Q: What is the starting design, and how does it sit on its target?

A: It is a 64-residue helical minibinder for a peptidase C39-like domain-containing protein from Marispirochaeta aestuarii. All structures and binding effects here are computed, not measured.

Target: MPPILRPTTRHQGAAVIKGTPYWNDPYRYYTQVNNALEEVLRRYKAEESAVTCGPTTAINCLASIGAEIDTLTPAGWSPQPEDVLTLWFHDQRNWPVLSEVRKETRPDDTKYSPHEVPQYYPTAVKEVFGVECVFRWIFDFQEIADIVSSGRAVQIAKKKPGHYIAVVAYDDFTEQLIINDPYPQFYVNNNGFNQHLSKHEYSFNIQPYAIIYGEGK

Starting binder: MERERELMLRFLRVVKKYLSPEQLNRFIADMAREIAGSGEEIGEELADELVFMFLEVAEEVERE

Predicted structure:
């Protein structure tokens, strides 16, 4: 008789790693390289461009905290949520709402796309998914570690290259953030799930702002 | 804001000459914190816009 397959508990049993409810679930990992909506594919070729990291990072954060992000059309199909969010940002009918968020930056600014603007995310996520999140200036690594250890996900931005990533857990033993990077090609195994971000890299290469997903502590 | 951006750029280029990369990174973080904290004096919206402008300029200087 083959042995009974035991469920894995490797991450639920590790008291030193704390994170979102689903930080260790690889089925909640989303990439920016598999966009499927025709307009997104036409605008952002999957194999060469990493320009939809913002919306895809937001999805990684929302998925890791267990937020409802799937939608169904009346025909019973569900578009990829990162594509839905990306197109929401580029629908000009939504730009008046975004224009109220930042006075000096307009959604039609040729210097950046709306989905690159971190302050737009609370509005966009609320409108698309009905989920609250907040923008904050955060200057200290430990503050990010504490937030994610409380079960909230954090969207942060690398400086080099400019790139959004999702923080989903903190490993207190190694003092590293556990991240889901929406661009898997940065990693030798082509896998951006549960990568590590050291305190040193944080201090050198992460912008001092964040979008925080999840209520409570 | 174009004038403020140019002044920030020129200022940071000079500062970079005197600091290690690690010191420059800390200086940039400290300056961003000071600008973000100025909202009571200059208004929260302007402070936020200046922080973002400063961070954009700082990124440009660090690449040079």

On the binder's second helix, Glu22 and Asn25 meet the target's Phe204, Ala36 lies against Trp137 and Phe139, and Arg33 pairs with Asp140. On its third helix, Asp48, Val51, Phe52 and Leu55 surround the target's Trp137, while Glu45 and Glu49 form salt bridges with Lys103 and Arg102. Each mutant is built on the running best and compared with it.

Q: What happens with E45Q and L55F?

A: Predicted affinity decreases sharply. Originally, Glu45 pairs with the target's Lys103 and Leu55 rests on Trp137, Pro208 and Tyr209. The mutant cannot be placed reliably, so its contacts are unknown. The lost charge or the bulkier ring could be responsible.

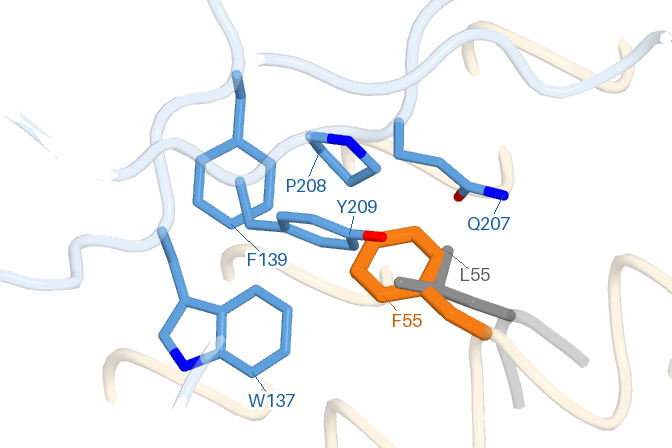
L55F near the target's Trp137, Pro208 and Tyr209, with the old side chain gray, the new one orange and target residues blue. The close-ups each come from a single predicted structure, whose polar contacts are dashed; only those that persist from model to model count as bonds in the text.

Q: What about A29L, on the second helix?

A: This mutant is predicted to bind much more tightly and becomes the running best. Ala29 only grazes the target's Phe139, whereas leucine reaches Pro208. Nearby Ala32 gains contact with Phe139, though Leu55 loses Tyr209. The longer nonpolar side chain probably fills space that alanine leaves empty.

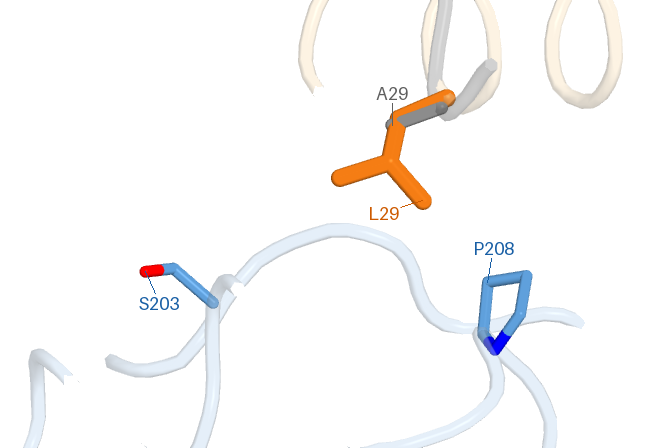
A29L with the target's Ser203 and Pro208.

Q: And A36V with E45P?

A: The pair is computed to be favorable, and both mutations carry forward. Like alanine, Val36 sits against the target's Trp137 and Phe139, perhaps covering the rings more fully. Pro45, on the third helix, gives up glutamate's contact with Lys103, so that contact appears dispensable. Neither mutation can be credited alone.

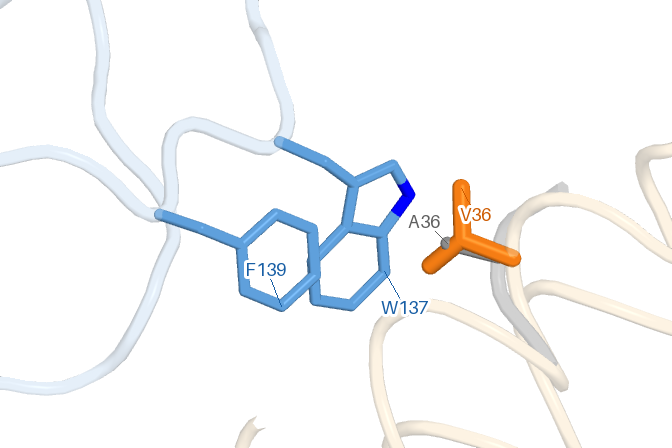
A36V with the target's Trp137 and Phe139.

Q: What does F52E do?

A: It is predicted to be strongly deleterious. Phe52 nestles among the target's Arg102, Pro118, Gln119, Phe135, Trp137 and Tyr209. Glutamate makes no lasting contact, and the binder adopts a different pose. Burying a charge in this largely nonpolar pocket would probably be costly.

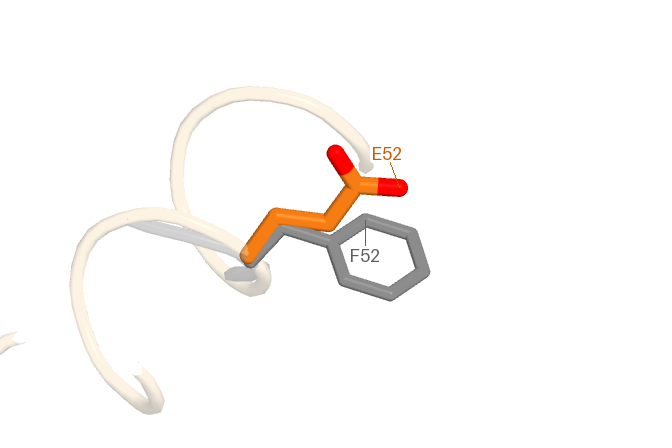
F52E, with the old binder laid onto the new pose and no target residue close enough to draw.

Q: How do L29A and E59D fare?

A: Together they are computed to be highly unfavorable. Ala29 no longer reaches the target's Pro208. On the third helix, Asp59 keeps glutamate's hydrogen bond to Gln207 but loses Lys159 and Lys160, and the binder's Asn25 also lets go of Lys159. Since A29L alone helped so much, its reversal is the likelier cause.

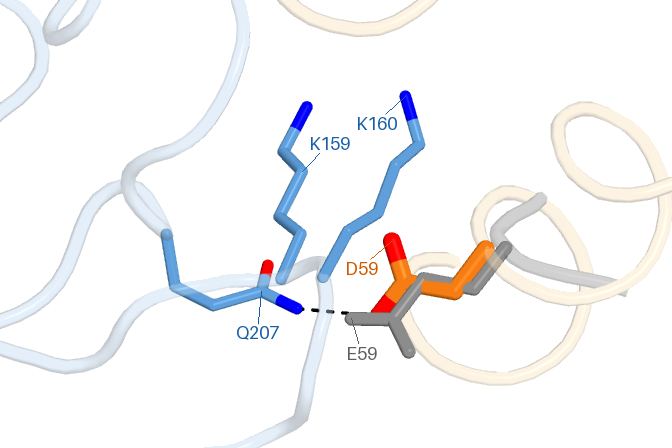
E59D with the target's Lys159, Lys160 and Gln207.

Q: What about E59D with E62M?

A: This combination is predicted to be neutral, and the running best stands. Asp59 only brushes the target's Lys159, while Met62 trades a salt bridge with that lysine for a faint touch on Lys160. These polar contacts may be worth little because water competes for them.

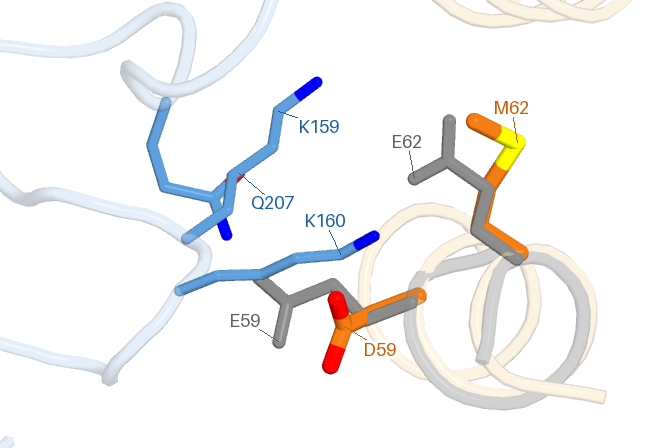
E59D and E62M with the target's Lys159, Lys160 and Gln207.

Q: What is the effect of A32Q?

A: Predicted affinity decreases greatly. Glutamine keeps alanine's contact with the target's Phe139 and adds Pro208, but Leu29 loses Pro208 and Glu22 loses Phe204. New contacts on the third helix do not make up for this. A longer, polar residue seems to displace the leucine's useful packing.

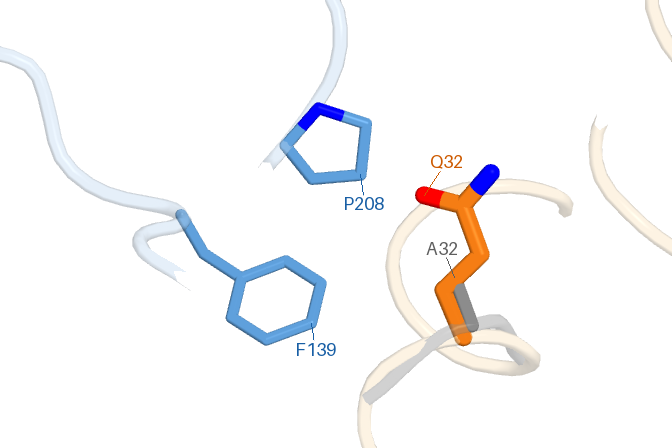
A32Q with the target's Phe139 and Pro208.

Q: And D48N?

A: Predicted affinity is essentially unchanged, so the mutation is not kept. Asparagine still lies against the target's Trp137 and hydrogen-bonds to it, though aspartate's bond to Gln119 and some neighboring contacts disappear. A similarly shaped polar group appears sufficient, even without the charge.

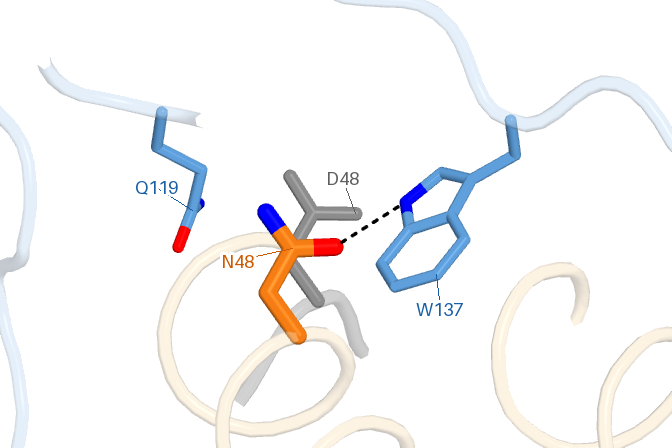
D48N with the target's Gln119 and Trp137.

Q: What comes of F52Q with E59D?

A: The mutant is predicted to bind more weakly. Gln52 replaces the ring's extensive packing with a hydrogen bond to the target's Gln119, and Asp59 retains only Gln207. E59D was tolerated in an earlier pair, which points to the missing aromatic ring as the main cost.

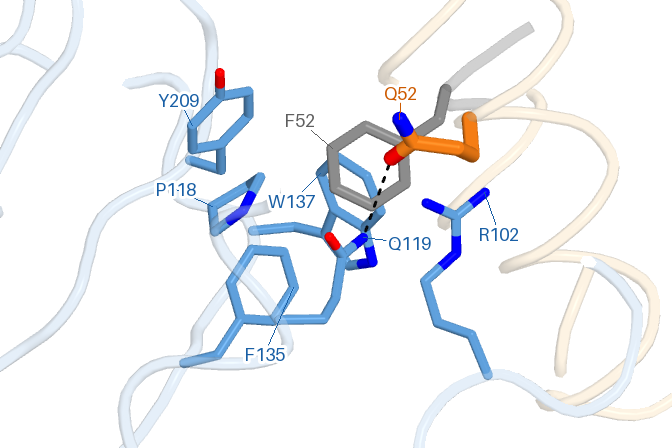
F52Q with the target's Arg102, Pro118, Gln119, Phe135, Trp137 and Tyr209.

Q: And E49A with F52K?

A: A large decrease in affinity is predicted. Ala49 loses glutamate's salt bridge to the target's Arg102 and its hydrogen bonds to Glu104 and Thr105. Lys52 finds no stable partner, and the pose shifts. The pocket seems to suit neither charge, although the loss of Glu49 may contribute.

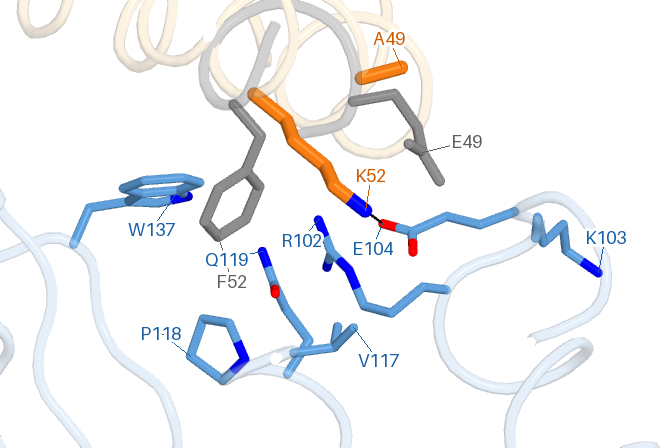
F52K and E49A with the target's Arg102, Glu104, Pro118, Gln119 and Trp137.

Q: What do V36Y and E62Q do?

A: They are predicted to be very deleterious as a pair. Tyr36 still meets the target's Trp137 and Phe139, but Ala32 loses Phe139, and Gln62 gives up the salt bridge to Lys159. That bridge was lost harmlessly before, so an oversized tyrosine is the more plausible cause.

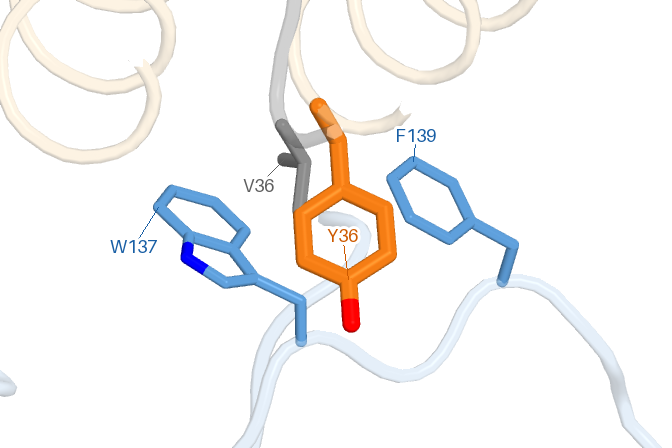
V36Y with the target's Trp137 and Phe139.

Q: How does E59M compare?

A: It is predicted to be neutral and is left behind. Methionine rests against the target's Lys159 without glutamate's hydrogen bonds to Lys160 and Gln207. Meanwhile, Leu55 regains Tyr209 and Arg63 loses Lys160. Position 59 apparently needs no acid, despite the nearby lysines.

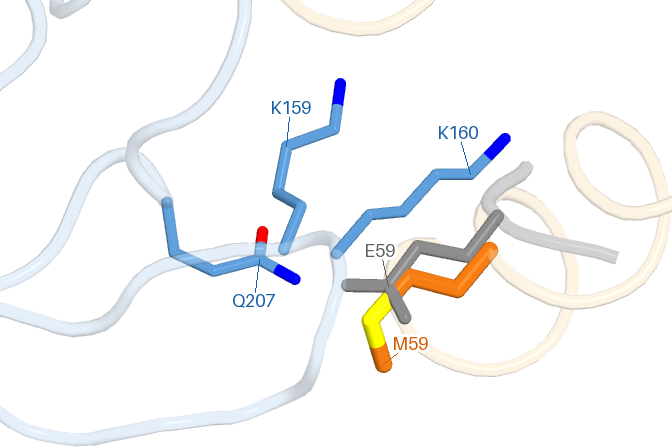
E59M with the target's Lys159, Lys160 and Gln207.

Q: What about R5D, on the first helix?

A: The change is computed to be very unfavorable. Arg5 has no persistent contact with the target, yet the mutant has no dependable pose. The contacts do not explain this; reversing the charge might disturb the binder's own fold.

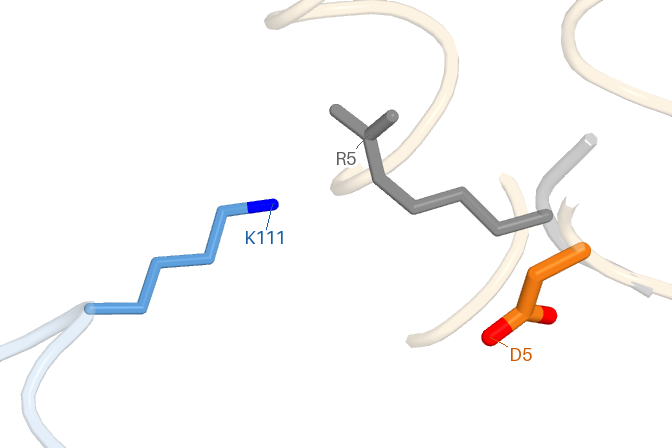
R5D with the target's Lys111.

Q: What happens with V51A?

A: Predicted affinity increases, making this the running best. Alanine touches the target's Trp137 just as valine does, while Leu55 regains Tyr209 and Met1 reaches Glu104. The smaller side chain may let the third helix settle more comfortably against the tryptophan.

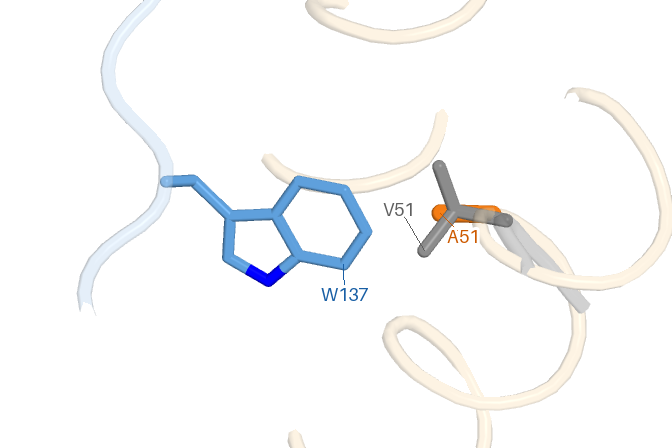
V51A with the target's Trp137.

Q: And E56D with E59D?

A: Predicted affinity stays about level, and neither is kept. Glu56 only skims the target's Lys111 and Tyr112, and aspartate loses even that. Asp59 holds Gln207 but leaves Lys159 and Lys160. Both positions seem peripheral enough to accept a shorter acid.

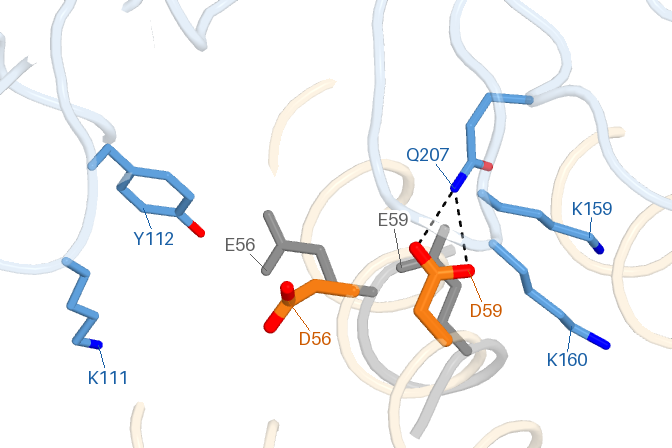
E59D and E56D with the target's Lys111, Tyr112, Lys159, Lys160 and Gln207.

Q: What does E56D do alone?

A: It is predicted to be neutral, so the running best stands. Glutamate's faint contact with the target's Lys111 vanishes, and aspartate just grazes Tyr112. There is probably little to lose here, and the result suggests that E59D also mattered little in the preceding pair.

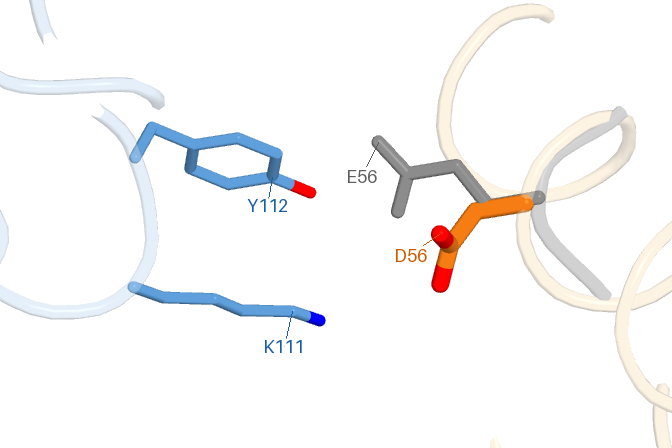
E56D with the target's Lys111 and Tyr112.

Q: Which design is best overall?

A: The one carrying A29L, A36V, E45P and V51A. It is predicted to bind much more tightly than the starting design, and its interface is modelled with confidence.

Final binder: MERERELMLRFLRVVKKYLSPEQLNRFILDMAREIVGSGEEIGEPLADELAFMFLEVAEEVERE

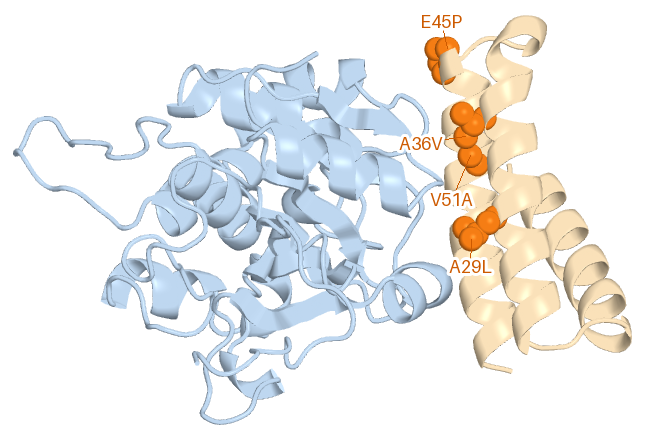
The final complex, with the target pale blue, the binder pale orange and side chains that differ from the start as orange spheres.

Q: What does this target want from a binder?

A: The predictions favor well-fitted nonpolar packing around the target's Trp137, Phe139, Pro208 and Tyr209. On the binder, that means phenylalanine in the pocket at 52, leucine at 29 to reach Pro208, and alanine at 32 and 51. Valine at 36 and leucine at 55 belong to this patch too, though both positions were only changed in pairs.

Around it, position 48 accepts aspartate or asparagine for hydrogen bonding to the target's Trp137. Glu49 is worth retaining opposite Arg102, although its contribution is not isolated. Positions 56, 59 and 62 look tolerant, and 45 need not be acidic.

The predictions argue against charged or polar residues at 52, glutamine at 32, a return to alanine at 29 and aspartate at 5. Less certainly, they also disfavor large aromatic rings at 36 and 55.